# A nanobody against a phage carbon storage regulator

The target was a carbon storage regulator from an unclassified tailed bacteriophage (Caudoviricetes), possibly one domain of a larger protein.

Target sequence: MLVFHRKSGQGAEIKHKVSGRTYSIDYMYLEGNGAHLRINNVEIKRQLNRPFYLDEDEEVMVVPIQKDSSFRLGIDASKSVWNIRRKEVAETVATKPQMN

The binder was a 125-residue nanobody, numbered sequentially rather than by an antibody scheme.

Starting sequence: QVQLVESGGGVVQTGDSLMLSCTVSGHTLRRNNRGWFRQTPRKQREFVAAIRFLSGEPIYGNSVKGRFTVSRDNAKNMVYLRMNSLKPEDTAVYFCAVILFLLDGDPPDSYVEYWGQGTQVTVSS

In silico complex, binder last:
Amino acid sequence: MLVFHRKSGQGAEIKHKVSGRTYSIDYMYLEGNGAHLRINNVEIKRQLNRPFYLDEDEEVMVVPIQKDSSFRLGIDASKSVWNIRRKEVAETVATKPQMN
Amino acid sequence: QVQLVESGGGVVQTGDSLMLSCTVSGHTLRRNNRGWFRQTPRKQREFVAAIRFLSGEPIYGNSVKGRFTVSRDNAKNMVYLRMNSLKPEDTAVYFCAVILFLLDGDPPDSYVEYWGQGTQVTVSS
Repeated sequence: MLVFHRKSGQGAEIKHKVSGRTYSIDYMYLEGNGAHLRINNVEIKRQLNRPFYLDEDEEVMVVPIQKDSSFRLGIDASKSVWNIRRKEVAETVATKPQMN
Repeated sequence: QVQLVESGGGVVQTGDSLMLSCTVSGHTLRRNNRGWFRQTPRKQREFVAAIRFLSGEPIYGNSVKGRFTVSRDNAKNMVYLRMNSLKPEDTAVYFCAVILFLLDGDPPDSYVEYWGQGTQVTVSS
């Protein structure tokens, strides 16, 4: 499993070597026991330390991890099939919504 | 209900080999990692070996590296631990585990979802 230390607005790209199918993941912010992510421009909230799959064939697994006040993005996929790279700068940095 | 069933434990002599196996029954996460842990009455539980589901990469604890081999049969939903050159220090209850993920720098049991009941391995002098 590849593990990337990420700050808000940073993420990863997972691209199929043959088809070019691409998953773009951005880490936005933490809320409670979850992380807000943007995956191919769709915002979702996922539980910390719980794996989920990006695809129906269960070829690409992602785990949002919080440890030592640091967010980490864990990605497990076959490196023979998928190119996995970190993304260092996002065009838009999401902030935690202000609570009333 | 998820149940992990270990088999193959017993009493053996120093220098012997033994193979443990583990079967998972019930509803579980598909394509999860499998591991082996062991415990003696006077020590904390120790990581023995694990195998990553997607890559098939084996990972070993330092005390067993070179002597033990973890393997899997995905068609039978089984994981195996072959233990060679057994020593009295290997005497323990061995537990199969379903592991959500493995993270370097964390104790391997931090992310165990399910534990087996355990099987006793006793290595006589």

The site combined the target's N-terminus, hydrophobic strand residues (V3, V63, I65), basic groups (R50, K67) and an acidic region (D57, E58, E59, D76). Nothing was assayed: all structures and effects on binding were model predictions.

Each mutant was built on the best design so far, called the template. Below, residues belong to the binder unless marked as the target's.

## CDR1, CDR2 and the acidic region

The first substitution, R52M, replaced a CDR2 arginine that only grazed target M1. In the model it seemed highly favorable to binding, and the mutant became the template. M52 packed against target M1 and D76, L54 gained contact with target Y53 and V60, and R31 formed a salt bridge to target E58. A flexible, uncharged side chain probably fitted better beside the target's N-terminal methionine.

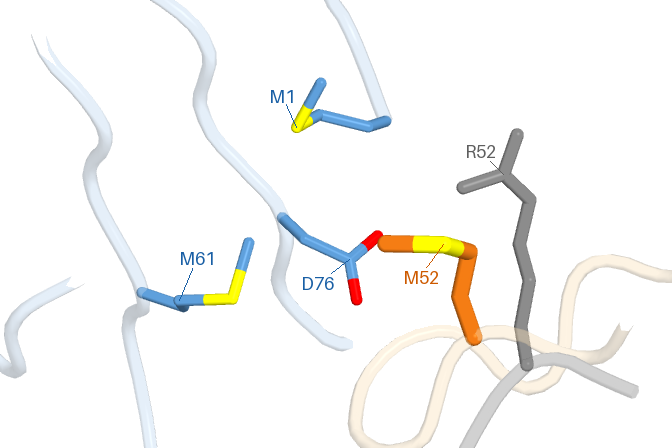
R52M beside target M1, M61 and D76, with the old side chain gray, the new one orange and target residues blue. Dashes in these pictures mark polar contacts in a single prediction; the text counts only contacts that most of the models share.

L54I+F101L altered two hydrophobic contacts. L54 lay against target Y53, E59 to M61, D76 and A77, and F101 against target M1, N49, V63 and I65. If tested, this mutant was expected to come out far behind the template. No reliable pose emerged, so the loss could not be traced to either the branching of isoleucine or the missing ring.

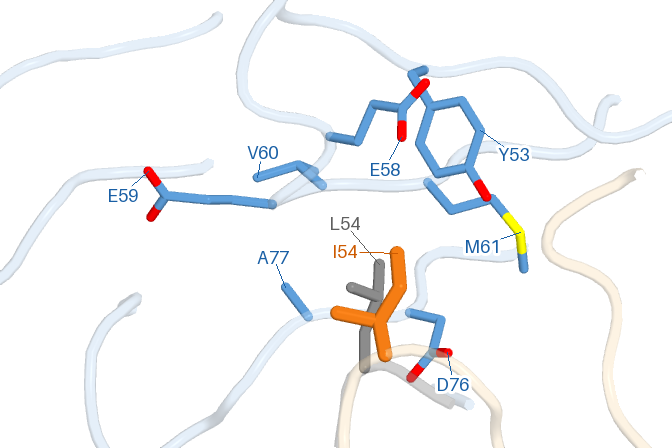
L54I among target Y53, E59, V60, M61, D76 and A77.

In R31K+F53Y, the CDR1 arginine had made a salt bridge to target E58 and touched target Y53, while F53 had brushed target D76. Against the template, the pair was predicted to make a better binder, and both substitutions were kept. K31 hydrogen-bonded to the backbone of target D57 and E58, and the new tyrosine remained marginal. With the salt bridge gone, the contacts did not clearly explain the gain.

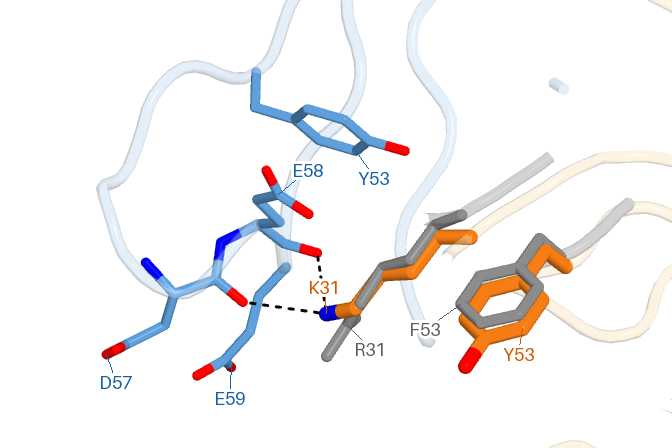
R31K+F53Y near target Y53, D57, E58 and E59.

M52K+D106Y changed the methionine resting on target D76 and a CDR3 aspartate paired with target K67. Of mutant and template, the mutant was the much weaker predicted binder. It had no dependable pose. Restoring a positive charge at 52 may have hurt, consistent with the earlier arginine, but D106Y could also have contributed.

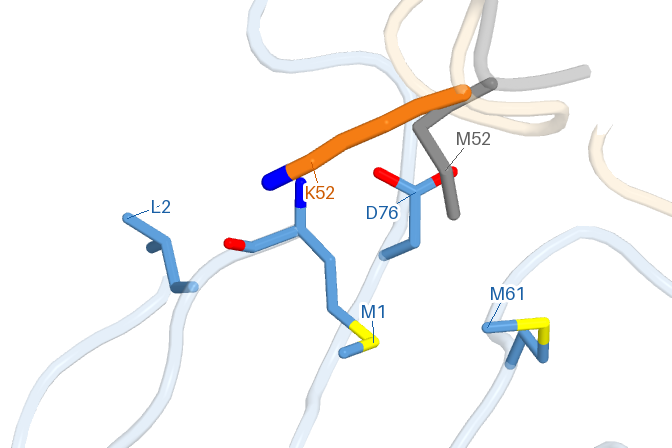
M52K, laid onto the earlier design's pose, near target M1, L2, M61 and D76.

## The approaches to target K67 and M1

L103W enlarged a CDR3 leucine that packed on target V3 and I65. If this substitution were made alone, binding would probably be severely compromised. The modelled tryptophan left both residues for target K67, and the salt bridges from D106 to target K67 and E113 to target R50 disappeared. In this loop context, the ring apparently could not occupy the leucine's place.

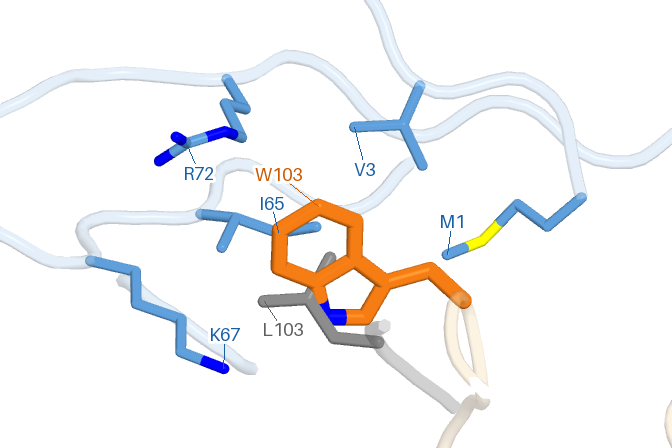
L103W near target M1, V3, I65, K67 and R72.

E57D+D106N shortened a CDR2 glutamate hydrogen-bonded to the backbone of target M1 and neutralized the partner of target K67. Relative to the template, the pair greatly weakened the computed association. D57 kept the hydrogen bond and gained a salt bridge to target K79, but remained near the like charge of target D76. N106 made no lasting contact. Either substitution could have been responsible.

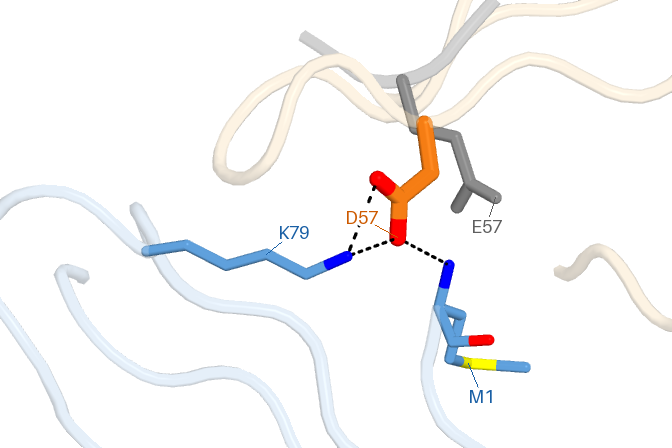
E57D with target M1 and K79.

## CDR2 along target D76

L54P replaced the leucine spanning target E59 to M61, D76 and A77. It seemed inconsequential for predicted binding, and the template stood. Proline retained only target E59 and D76, but the binder's Y53 now packed on target Y53 and hydrogen-bonded to target E58. These neighboring gains may have offset the smaller footprint.

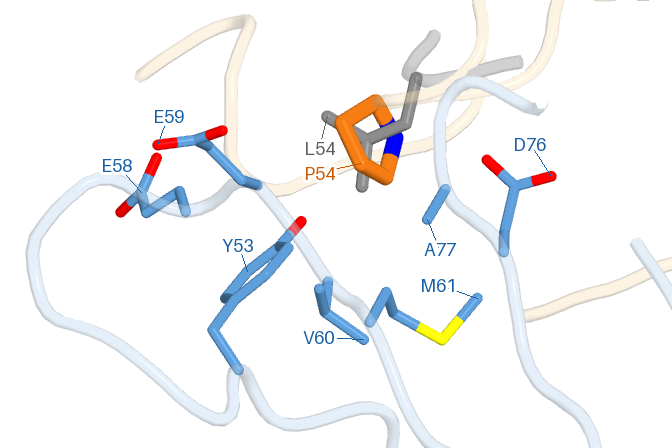
L54P among target Y53, E58, E59, V60, M61, D76 and A77.

L54I+S55T changed that leucine and the adjacent serine, which hydrogen-bonded to target D76 through both backbone and side chain. If tested, the mutant was expected to fall behind the template. I54 kept most of the packing but lost target V60, and T55 made neither hydrogen bond. Two adjacent β-branched residues may have distorted the loop.

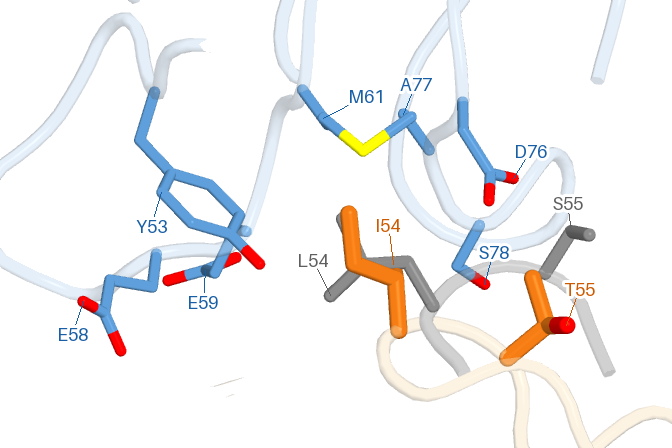
L54I+S55T near target Y53, E59, M61, D76, A77 and S78.

## CDR3 along target N49 to P51

L100K put a charge in place of a leucine packed on target R50 and P51. Against the template, it was predicted to leave a far poorer binder. Lysine only skimmed target P51, and L54 lost contact with target V60 and M61. Lost packing and repulsion from target R50 were plausible causes.

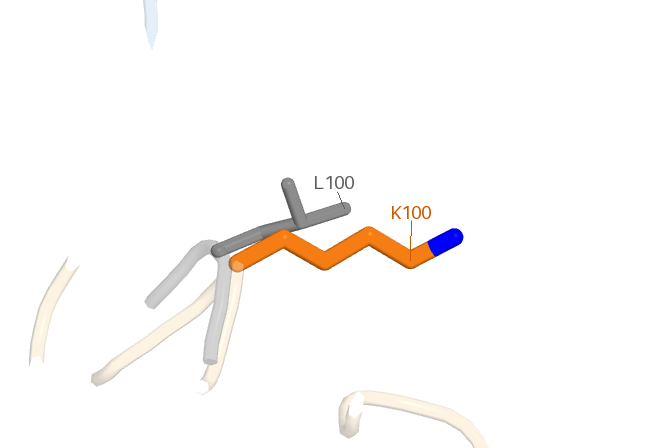
L100K, with the old binder laid onto the new pose and no target residue close enough to be drawn.

F101Y+L102F added a hydroxyl to the ring lying on target M1, N49, V63 and I65, and enlarged a leucine that scarcely reached target M1. Between mutant and template, the mutant was computed to bind more weakly. Y101 kept its packing and hydrogen-bonded to target N49, while F102 stayed peripheral. However, L103 lost target I65 and D106 lost its packing on target K67, suggesting that the loop had shifted.

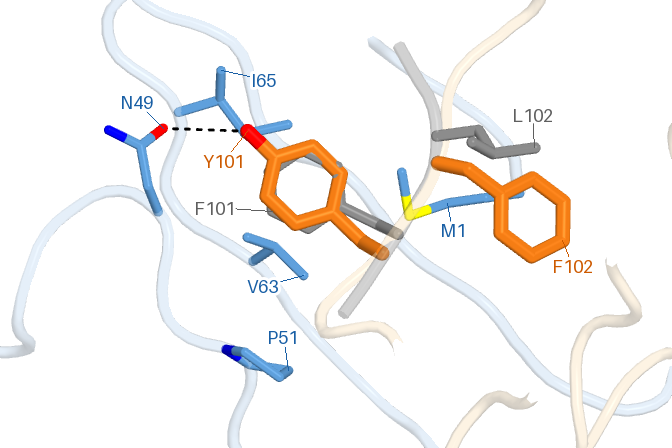
F101Y+L102F near target M1, N49, P51, V63 and I65.

## The nonpolar contacts of CDR2 and CDR3

L54N+L102I replaced the leucine covering target E59 to M61 and the one at the edge of target M1. If both substitutions were made, binding would probably be badly impaired. N54 made a backbone hydrogen bond to target D76 but left target V60, M61 and A77, while I102 remained marginal. Proline had shed the same contacts without penalty, so asparagine's polarity, or I102, was a likelier cause than lost packing alone.

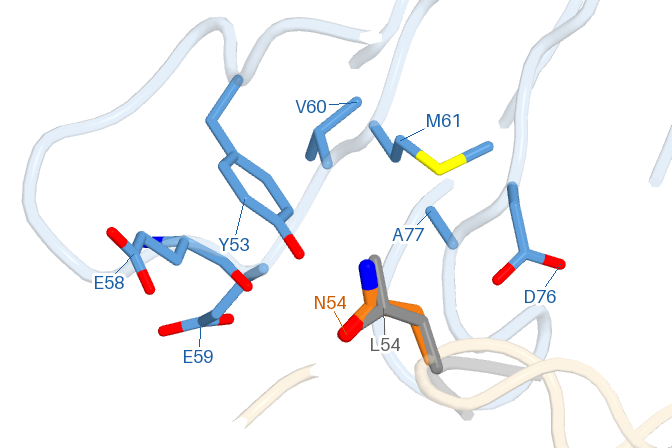
L54N among target Y53, E59, V60, M61, D76 and A77.

L54I+E57D changed the same CDR2 leucine along with the glutamate bonded to target M1. Relative to the template, it sharply weakened the modelled association. I54 packed broadly but lost target D76, and D57 exchanged the bond to target M1 for a salt bridge to target K79. Both substitutions had appeared in earlier losing pairs, and their effects could not be separated.

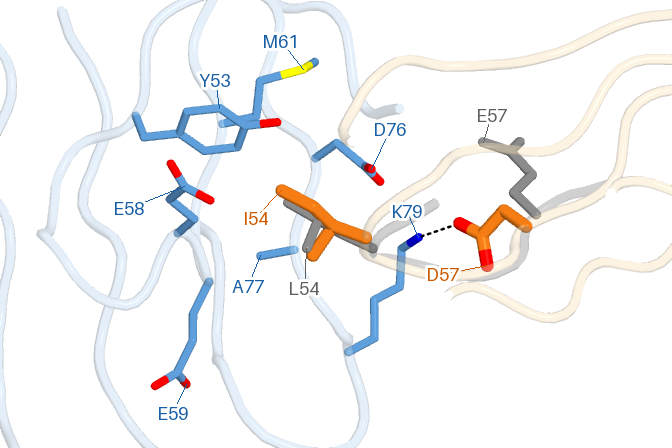
L54I+E57D near target Y53, E59, M61, D76, A77 and K79.

L100I+L103S altered the CDR3 leucines on target R50 and P51 and on target V3 and I65. The pair seemed strongly unfavorable to predicted binding. I100 held only target P51, and S103 merely brushed target R72. Thinning two nonpolar contacts at once probably cost too much.

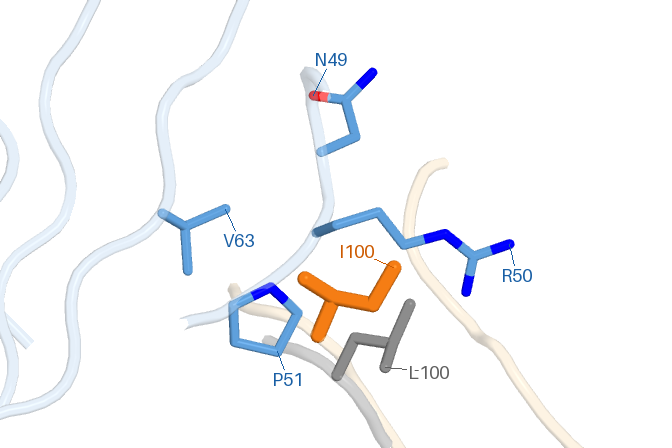
L100I near target N49, R50, P51 and V63.

L103A+D109E trimmed the leucine on target V3 and I65 and lengthened an aspartate with no stable target contact. If tested, the mutant was expected to come out about level with the template, and it was not kept. A103 just reached target I65 and R72, E109 stayed free, and F101 gained target P51. The D106 and E113 salt bridges vanished, suggesting that neither they nor the leucine's packing were indispensable.

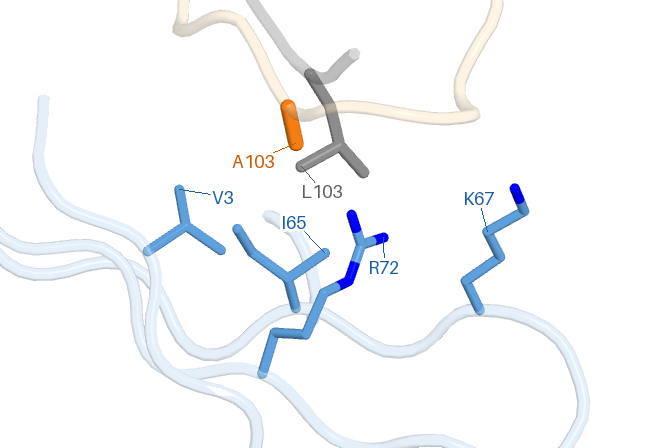
L103A near target V3, I65, K67 and R72.

## The surfaces around target D76 and K67

S55R replaced the serine doubly hydrogen-bonded to target D76. Against the template, it was predicted to give a much poorer binder. Arginine lost both bonds and rested on target S78 instead of pairing with the aspartate, and M52 also left target D76. As the threonine mutant had hinted, close fit seemed to matter here, and an opposite charge did not replace it.

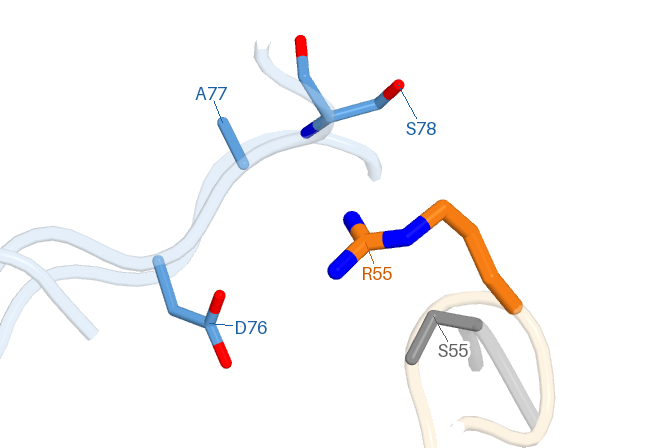
S55R, with the old binder laid onto the new pose, near target D76, A77 and S78.

L102V+L103W changed the leucine skirting target M1 and its neighbor on target V3 and I65. Compared with the template, this mutant was predicted to bind more tightly, and it became the new template. W103 now packed on target M1, V3, K67 and R72, and M52 and E57 also packed on target M1, although the D106 and E113 salt bridges were lost. L103W alone had fared very poorly on the same template, so L102V made the difference. Valine itself hardly touched the target and probably acted by letting the loop seat the ring.

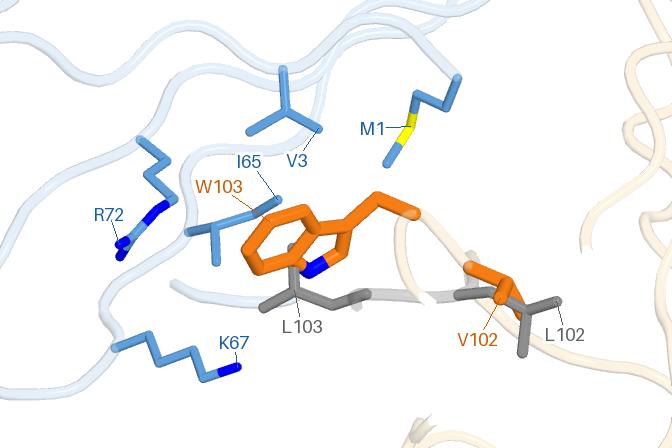
L102V+L103W near target M1, V3, I65, K67 and R72.

E57D+Y111E changed the glutamate that bonded to and packed on target M1 and a CDR3 tyrosine lying on target N49. If these substitutions were made, binding would probably be greatly reduced. D57 left target M1 and only grazed target A77 to K79, while E111 traded its packing for a salt bridge to target K67. K31 also lost its hold on target D57 and E58, suggesting a wider displacement.

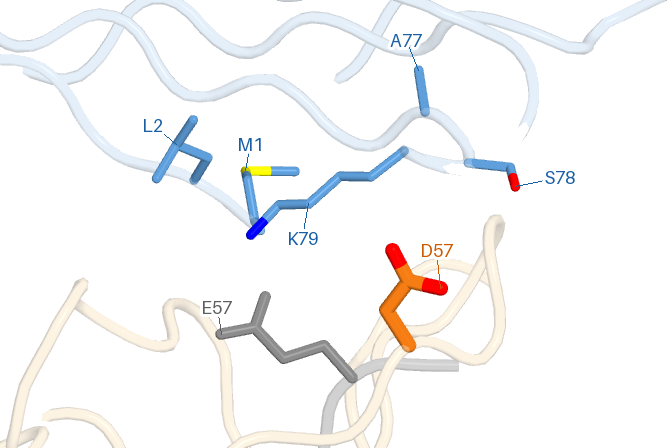
E57D near target M1, L2, A77, S78 and K79.

## The whole interface

The best design carried R31K+R52M+F53Y+L102V+L103W. It was predicted to bind far better than the starting nanobody, with a confidently modelled interface.

Final sequence: QVQLVESGGGVVQTGDSLMLSCTVSGHTLRKNNRGWFRQTPRKQREFVAAIMYLSGEPIYGNSVKGRFTVSRDNAKNMVYLRMNSLKPEDTAVYFCAVILFVWDGDPPDSYVEYWGQGTQVTVSS

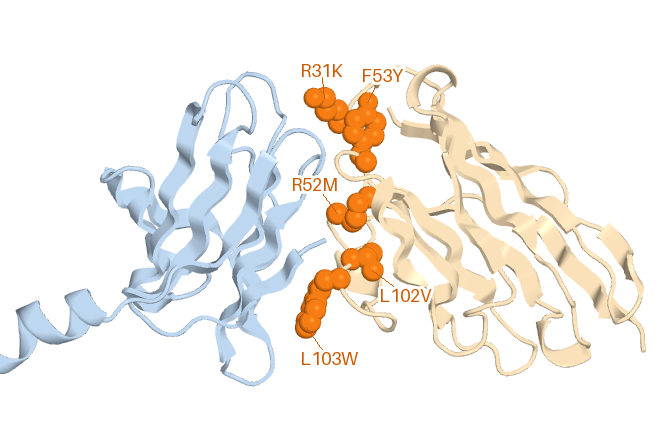
The final complex, with the target pale blue, the binder pale orange and side chains that differ from the start as orange spheres.

The predictions favored a binder that surrounded target M1 with M52, E57, F101 and W103. In CDR3, they favored leucine at 100 against target R50 and P51, phenylalanine at 101 over target V63 and I65, and tryptophan at 103 only in company with valine at 102. D104 supplied the final salt bridge to target K67, and Y111 covered target N49.

In CDR2, they favored uncharged methionine at 52, leucine at 54 (proline was tolerated), a small hydrogen-bonding serine at 55 for target D76, and the reach of glutamate at 57. In CDR1, K31, introduced together with F53Y, held the backbone of target D57 and E58.

The predictions argued against positive charge at 52, 55 and 100. Every mutant with isoleucine or asparagine at 54, or aspartate at 57, also fell behind, though each carried a second substitution. Salt bridges were a poor guide: several losing mutants gained one, while two improvements gave some up.